# Side-chain swaps in a minibinder against an Acetobacteraceae acyl-CoA thioesterase

The starting design was a 64-residue minibinder that laid one strand along a strand of its target, an acyl-CoA thioesterase from Acetobacteraceae, and rested its helix against a target helix.

Target sequence: MRSAITESDRARFLVEGDWSQARHHRIRWSECDMHAHVNHTAYLVLFEDLRVAWWLRCGGGFGPGEPGPAVIHFDVRYLKAAGFDDEVLLTQRTPSFRRSSFVHEYAMWRRGDGLVCSARAVCVLVRSRSGEKTAIPPEVRRALLEVDGATDESGG

Starting binder sequence: GSSFYIKFTLTEYFDVGGNEEVRTFEFLMPPMSAFDDFADYRKAQRKFYKEFRKASKEIQKEFS

Predicted complex (target, then binder):
């Protein structure tokens, strides 16, 4: 795995484990409910932004008829309520993949407080227009092995 | 072409006063063949986020 966690960020956000993508974020008012707590859907959108960035970095695209990562399972664990103007670190890693699917893990870490939310997504590669489930493209597979350090669980 | 429906399963875990509360939602996406590109599929999926938010509203009140 190519770690994205700096020593400073590990100390400031009390990050546990290692992650191959990290993004600083300050919670916006538009991401909160009327009680100034981050609404549950905002966490999903923030983690989706990491998934999109990951897909593009791997050489993926969003053109017509091209494969894209469709989420089929999403588990989210809300440990503490994040609030307006909180400084957080958003992290992502890819523990494993199969022929046509991969697993992402996500976390949100609050400055001075640590883990406030974690999530796990199972994604399947499916083409728009045709609906065909497809194998992970070679460029994405190389990134999974070399950058993410993901385990190949294809079973083949 | 053939059509494939994707079942999107969302499971929420809440830590409420030291107890774990669990809720599971299942959404049936239109088949990917119904969409020109993946961006349009993502827009359709976000509609389910609105339904999810409405369904989880009561638990969110206890999340603190």
């Amino acid at each position: 795995m190519r770690s994205a966690i700096t020593e400073s960020d590990r100390a400031r956000f009390l990050v546990e484990g290692d992650w191959s993508q990290a993004r600083h974020h300050r919670i916006r008012w538009s991401e909160c409910d009327m009680h100034a707590h981050v609404n549950h859907t905002a966490y999903l959108v923030l983690f989706e932004d990491l998934r999109v960035a990951w897909w593009l970095r791997c050489g993926g695209g969003f053109g017509p008829g091209e494969p894209g990562p469709a989420v089929i399972h999403f588990d989210v664990r809300y440990l503490k309520a994040a609030g307006f103007d909180d400084e957080v670190l958003l992290t992502q890693r890819t523990p494993s993949f199969r022929r046509s699917s991969f697993v992402h893990e996500y976390a949100m870490w609050r400055r001075g407080d640590g883990l406030v939310c974690s999530a796990r997504a199972v994604c399947v590669l499916v083409r728009s227009r045709s609906g065909e489930k497809t194998a992970i493209p070679p460029e994405v597979r190389r990134a999974l092995l070399e950058v993410d350090g993901a385990t190949d669980e294809s079973g083949g | 072409g053939s059509s494939f429906y994707i079942k999107f399963t969302l499971t929420e875990y809440f830590d409420v006063g030291g107890n774990e509360e669990v809720r599971t939602f299942e959404f049936l996406m239109p088949p990917m063949s119904a969409f020109d590109d993946f961006a349009d599929y993502r827009k359709a999926q976000r509609k389910f986020y609105k339904e999810f938010r409405k369904a989880s509203k009561e638990i969110q009140k206890e999340f603190s």

Binder Thr9, Thr11, Tyr13 and Asp15 formed backbone hydrogen bonds along target Ile72 to Tyr78. The binder's helix faced target Asn39 to Glu48, and its loops reached the region around target Ser128. All structures and outcomes below are predictions from a structural model and have not been verified by experiment.

## D15N and S33A

Together, D15N and S33A were predicted to improve binding. Binder Ser33 had only grazed the target, whereas Ala33 sat against target Pro67 and hydrogen-bonded through its backbone to Ser128. On the binder's strand, Asn15 lost the backbone bond to target Tyr78. The loop seems the likelier source of the gain, although neither swap was tried alone. Both were carried forward.

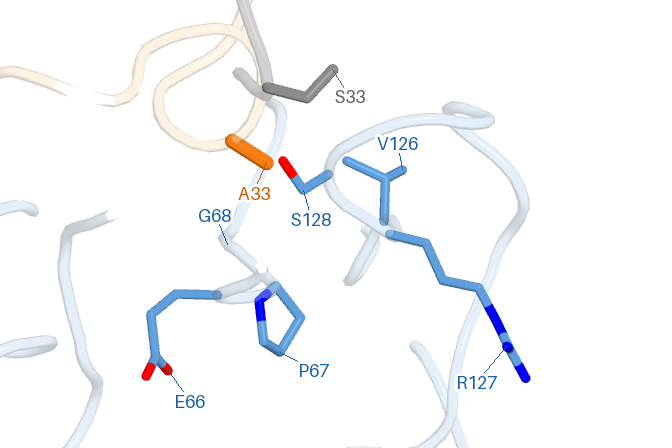
S33A near target Pro67 and Ser128, with the old binder laid onto the new pose, the old side chain gray, the new one orange and target residues blue. Each close-up shows one of several predicted models, with close polar atoms joined by dashes; the description keeps to bonds found in a majority of the models.

## Y13K and Y41V

The design with Y13K and Y41V was predicted to impair binding severely. Binder Tyr13 had lain across target Asp75 and Arg77, while Tyr41, in the binder's helix, had hydrogen-bonded to target Glu48 and touched Phe62. With both rings gone, the binder could not be placed reliably.

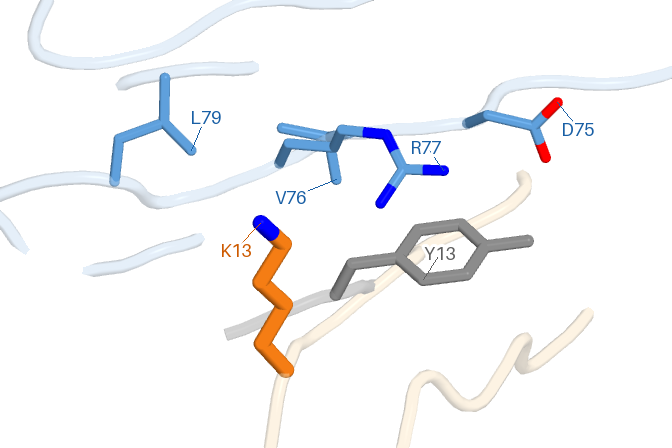
Y13K laid onto the earlier design's pose, beside target Asp75 and Arg77.

## S2Y and F4H

Swapping in S2Y and F4H impaired predicted binding. Binder Phe4 had spanned target Val126, Ser128, Arg129 and Gly131, but the smaller, more polar histidine reached only Arg129 and Ser130. Binder position 2 also loosened its contact with target Arg129. Poorer coverage of this loop may explain the result.

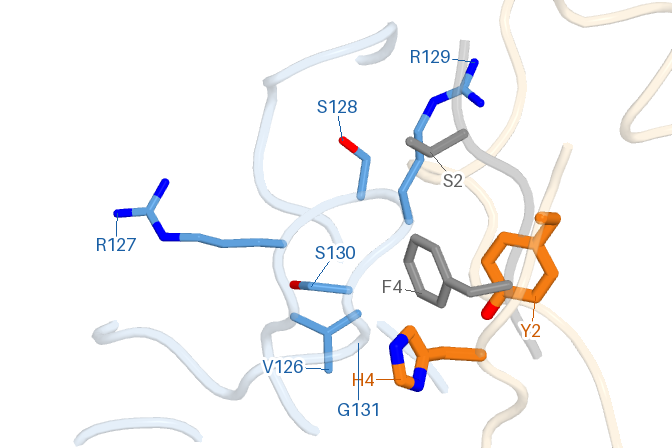
F4H and S2Y beside target Val126 to Gly131.

## A33D

On its own, A33D was predicted to impair binding. The aspartate hydrogen-bonded to target Ser128, but elsewhere binder Tyr41 lost its bond to target Glu48, and binder Pro31 left target Ala70. Drawing a charged group out of water may have cost more than its hydrogen bonds returned.

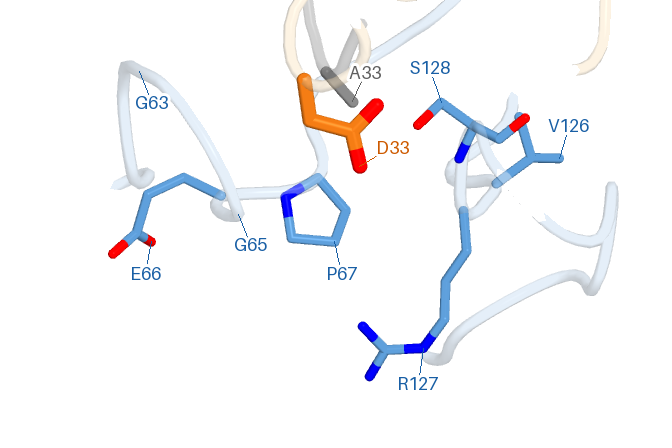
A33D near target Glu66, Pro67 and Ser128.

## Y13F, Y41N and R53V

A large impairment of binding was predicted for Y13F, Y41N and R53V. The swaps removed the hydroxyl near target Asp75 and Arg77, the ring against target Phe62 and the long side chain reaching target Asn39. No dependable pose emerged, and their effects could not be separated.

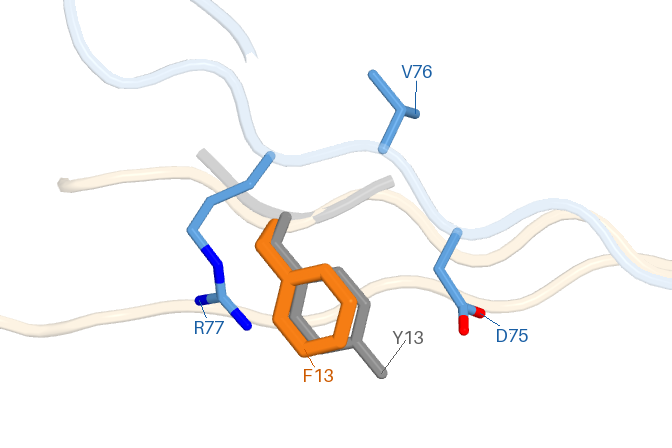
Y13F beside target Asp75, Val76 and Arg77.

## Y41F

The single swap Y41F was predicted to impair binding. Without its hydroxyl, this binder residue lost the hydrogen bond to target Glu48, and its ring no longer rested on target Phe62. The bond probably helped to hold the ring in place.

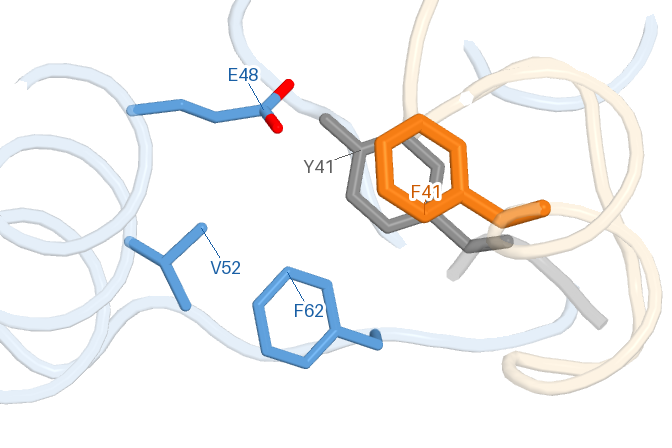
Y41F among target Glu48, Val52 and Phe62.

## Y13E and R53S

Combining Y13E with R53S sharply impaired predicted binding. The model found no convincing placement. In the earlier pose, binder Glu13 would have put a negative charge near target Asp75, and binder Ser53 would probably have fallen short of target Asn39.

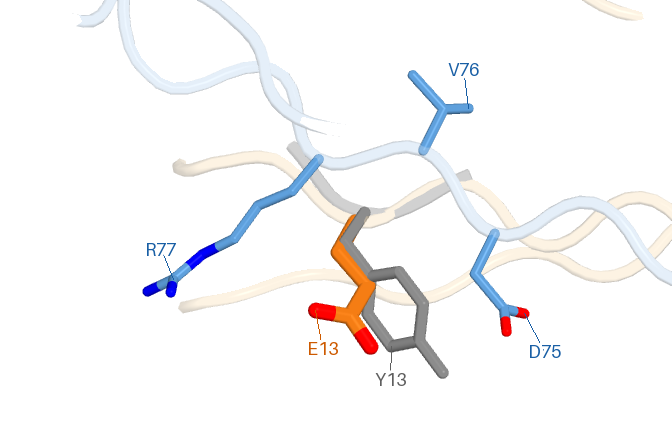
Y13E beside target Asp75, Val76 and Arg77.

## S2D, Y13V and E20Q

S2D, Y13V and E20Q were predicted to impair binding greatly. Binder Val13 kept the backbone bonds and a contact with target Arg77, but no longer covered Asp75. Binder Gln20 gave up the salt bridge to target Arg77, and binder Asp2 came away from target Arg129. Strand pairing survived, which suggests that side-chain contacts mattered as well.

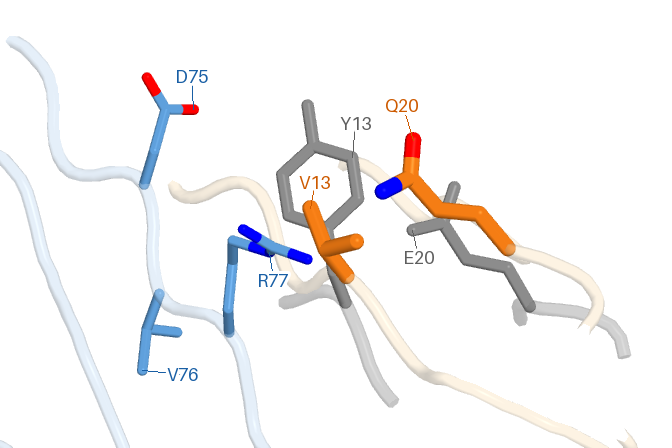
Y13V and E20Q near target Asp75 and Arg77.

## F8I, N15G and E20F

With F8I, N15G and E20F, predicted binding was heavily impaired, and the pose became uncertain. The binder lost the ring that had met target Val71 and Phe74, along with the charge that had paired with target Arg77. Glycine may also have loosened the end of its strand.

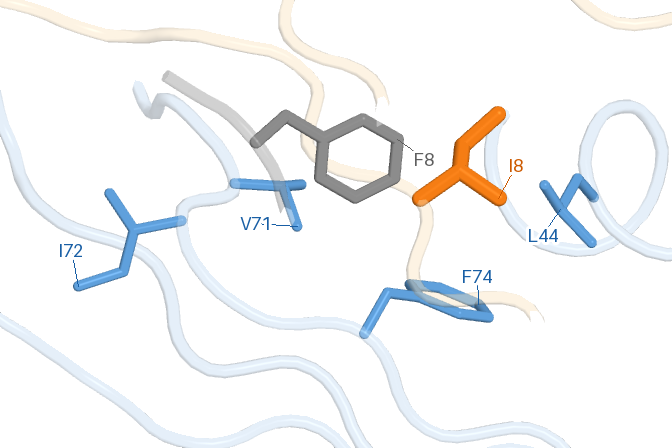
F8I laid onto the earlier design's pose, near target Val71 and Phe74.

## F4Y, F8V and T9I

F4Y, F8V and T9I left predicted binding about the same. Binder Tyr4 hydrogen-bonded to the target backbone at Arg127 and Ser128, and binder Ile9 added a contact with target His73. The smaller binder Val8 still reached target Val71 but not Phe74. Gains and losses may have cancelled, and the swaps were not kept.

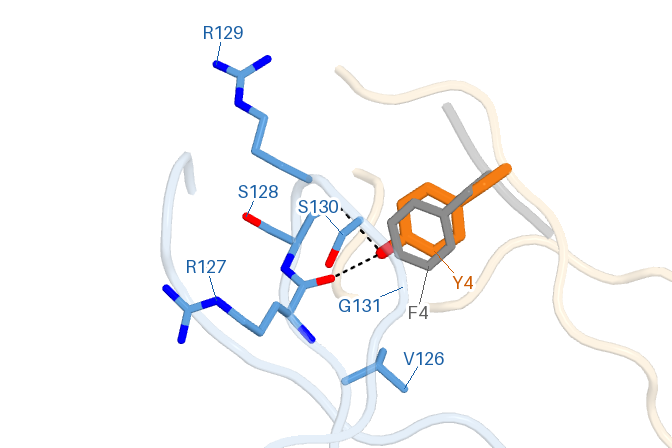
F4Y beside target Arg127, Ser128 and Arg129.

## F8S, Y13P and Y41L

Introducing F8S, Y13P and Y41L was predicted to impair binding severely. No reliable complex was obtained. Proline lacks the amide hydrogen needed for strand pairing at binder position 13, serine offers little to target Val71 and Phe74, and a leucine side chain cannot hydrogen-bond to target Glu48. Any of these could have contributed.

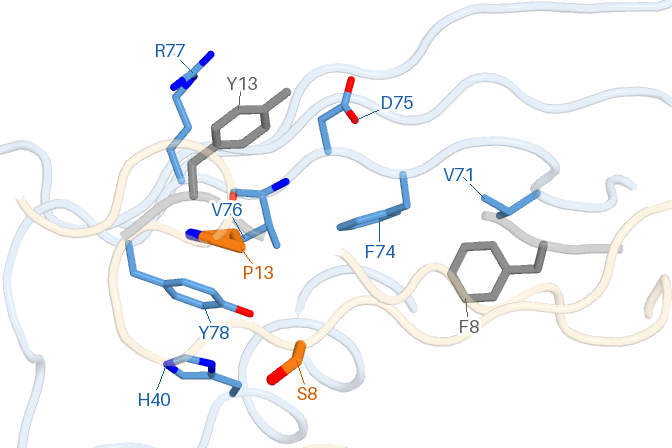
Y13P and F8S laid onto the earlier design's pose, along target Val71 and Phe74 to Tyr78.

## E12M and R42K

E12M and R42K were predicted to improve binding. Binder Glu12 had hydrogen-bonded to target His40 and Tyr78, whereas methionine lay against both rings and Val76. Binder Phe14 also regained contact with target His40. Neither arginine nor lysine at binder position 42 engaged the target consistently here, so an uncharged side chain at position 12 is the more plausible, though unproven, cause. Both swaps joined the best design so far.

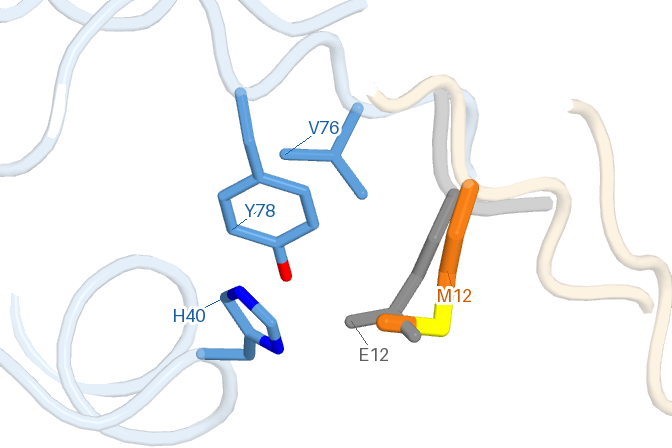
E12M among target His40, Val76 and Tyr78.

## M12I and Y49G

Predicted binding was greatly impaired by M12I and Y49G. The shorter, branched binder Ile12 missed target His40, as did binder Phe14 and Gln60. Glycine removed the contact of binder Tyr49 with target Val45 and may also have destabilized the binder's helix.

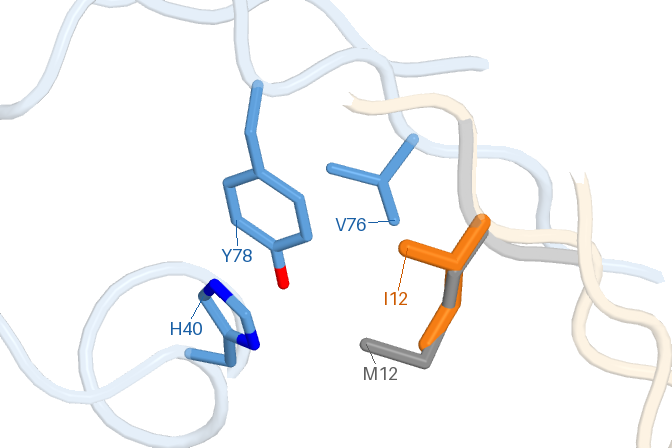
M12I among target His40, Val76 and Tyr78.

## K7P

K7P alone was predicted to improve binding and was carried forward. Both lysine and proline merely brushed target Val71 and Ile72, so local contacts do not explain the gain. Farther away, binder Met32 settled against target Val52, Trp55 and Pro69, while binder Met12 left target Val76. Proline may have stiffened the start of the binder's strand in a useful shape.

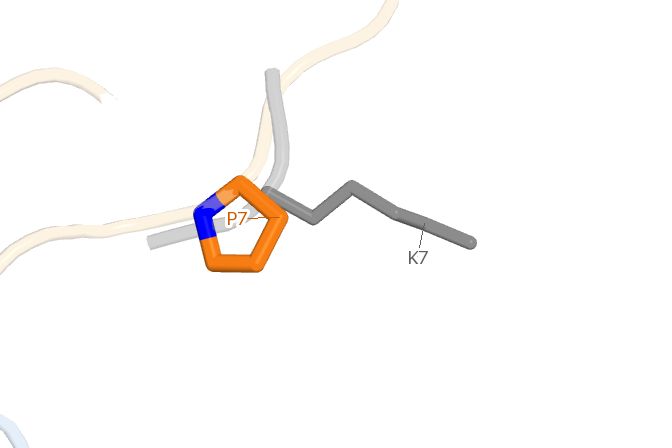
K7P, with no target residue close enough to be drawn.

## P31F and F38D

The pair P31F and F38D was predicted to impair binding substantially. Binder Phe31 spread over target Gly68 to Ala70, Val126 and Ser128. However, binder Asp38 abandoned target Leu56 and Phe62, and binder Met32 lost target Val52 and Trp55. A carboxylate suits that nonpolar patch poorly, and the bulkier loop may also have shifted its neighbours.

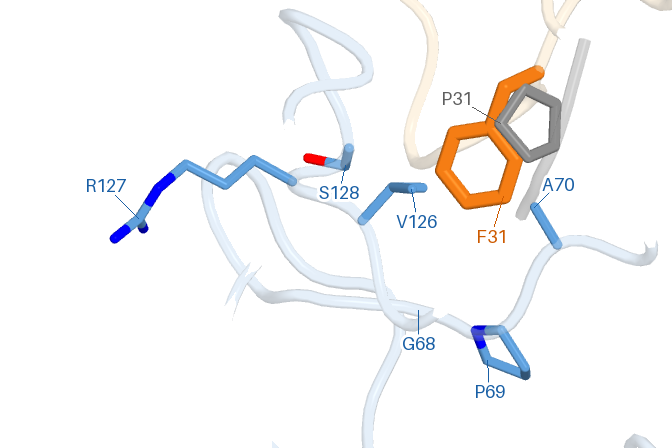
P31F near target Pro69, Ala70 and Val126.

## Q45R

Q45R made little difference to predicted binding and was not retained. On the binder's helix, a hydrogen bond to target Glu48 became a salt bridge. The added attraction may have been offset by the cost of desolvating and ordering arginine.

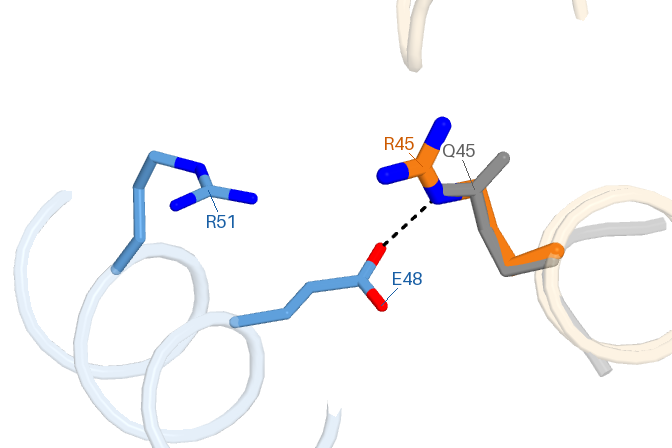
Q45R beside target Glu48 and Arg51.

## F8N, N15A and F52L

For F8N, N15A and F52L, the prediction was a large impairment of binding. Binder Phe8 had covered target Val71, Ile72 and Phe74, but asparagine touched only Ile72. Binder Ala15 restored a backbone bond to target Tyr78, and binder Leu52 kept the contact with target Thr41. The polar residue at position 8 is therefore the leading suspect, though it was not tested alone.

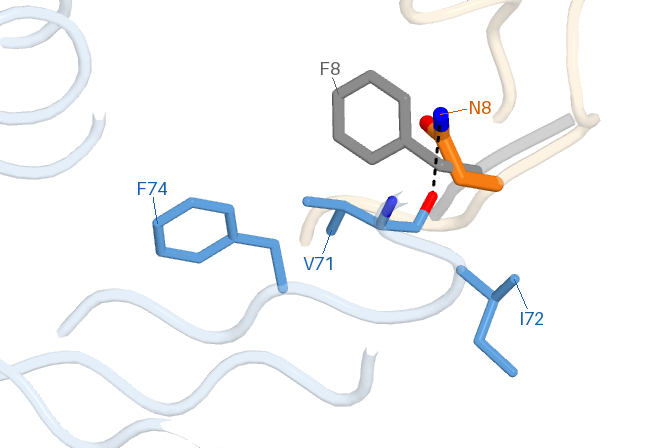
F8N beside target Val71, Ile72 and Phe74.

## F38Y, F52L and S56T

F38Y, F52L and S56T were together predicted to improve binding, and all were kept. Binder Tyr38 retained target Phe62 but not Leu56, while binder Leu52 still met target Thr41 and binder Thr56 only skimmed it. These contacts do not account for the gain. The result does suggest that F52L was not the main problem in the preceding design.

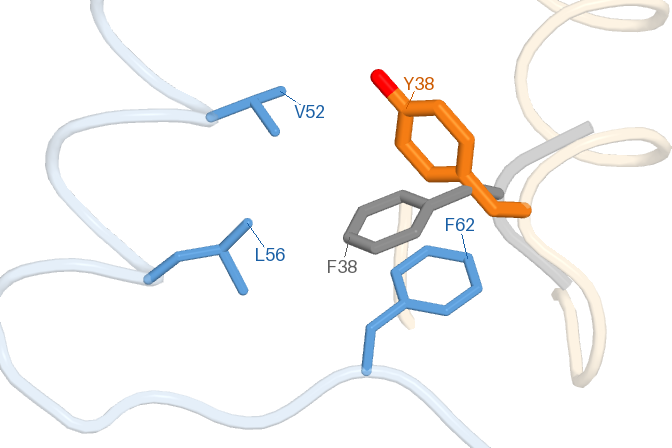
F38Y near target Val52, Leu56 and Phe62.

## T9K, P31A and F35I

The swaps T9K, P31A and F35I were predicted to impair binding. Binder Lys9 kept its backbone bonds and reached target His73, and binder Ile35 met target Phe62. However, binder Ala31 and Ile6 both lost target Ala70, and binder Met32 and Ala33 slipped from target Trp55 and Pro67, respectively. Removing the proline may have relaxed this binder loop.

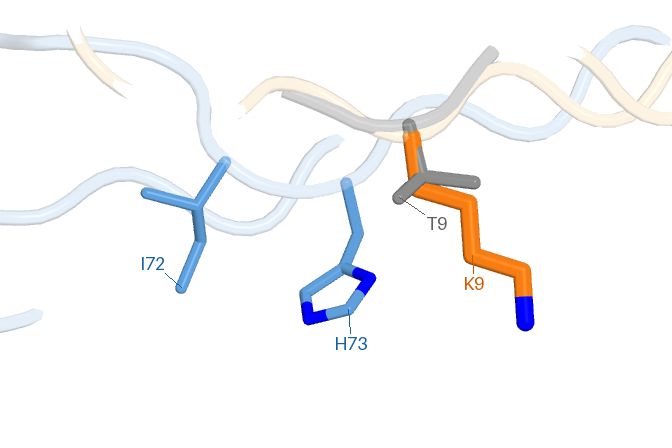
T9K beside target Ile72 and His73.

## The design with K7P, E12M, D15N, S33A, F38Y, R42K, F52L and S56T

The best design overall carried these eight swaps. Together they were predicted to improve binding greatly over the start, with a confidently modelled interface.

Final binder sequence: GSSFYIPFTLTMYFNVGGNEEVRTFEFLMPPMAAFDDYADYKKAQRKFYKELRKATKEIQKEFS

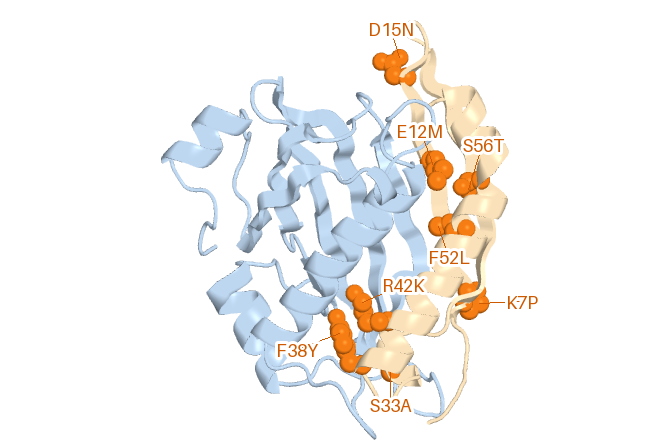
The whole final complex, with the target pale blue, the binder pale orange and side chains that differ from the start as orange spheres.

## What this target wants from a binder

The predictions favored a binder strand paired with target Ile72 to Tyr78 through positions 9, 11 and 13. Nonpolar side chains accompanied it: binder Phe8 against target Val71 and Ile72, binder Leu10 against target Leu44 and Phe74, and binder Met12 and Phe14 around target Tyr78. Valine was tolerated at position 8 in one combination, whereas designs with polar residues there fared badly. Binder Tyr13 and Glu20 met target Arg77 with a ring and a negative charge. Every design that replaced Tyr13 fared much worse, although each carried other swaps.

On the binder's helix, the predictions favored tyrosine at position 41 and a hydrogen-bond donor at 45, both facing target Glu48, with aromatic residues at 38 and 49 covering target Phe62 and Val45. In the binder's loops, they favored a large aromatic residue at 4, proline at 31, methionine at 32 and a small, uncharged residue at 33.

Single swaps gave the clearest evidence, supporting binder Pro7, the Tyr41 hydroxyl and the avoidance of aspartate at 33. Combined swaps argued, less directly, against aspartate at 38, glycine in the helix and proline within the paired part of the strand.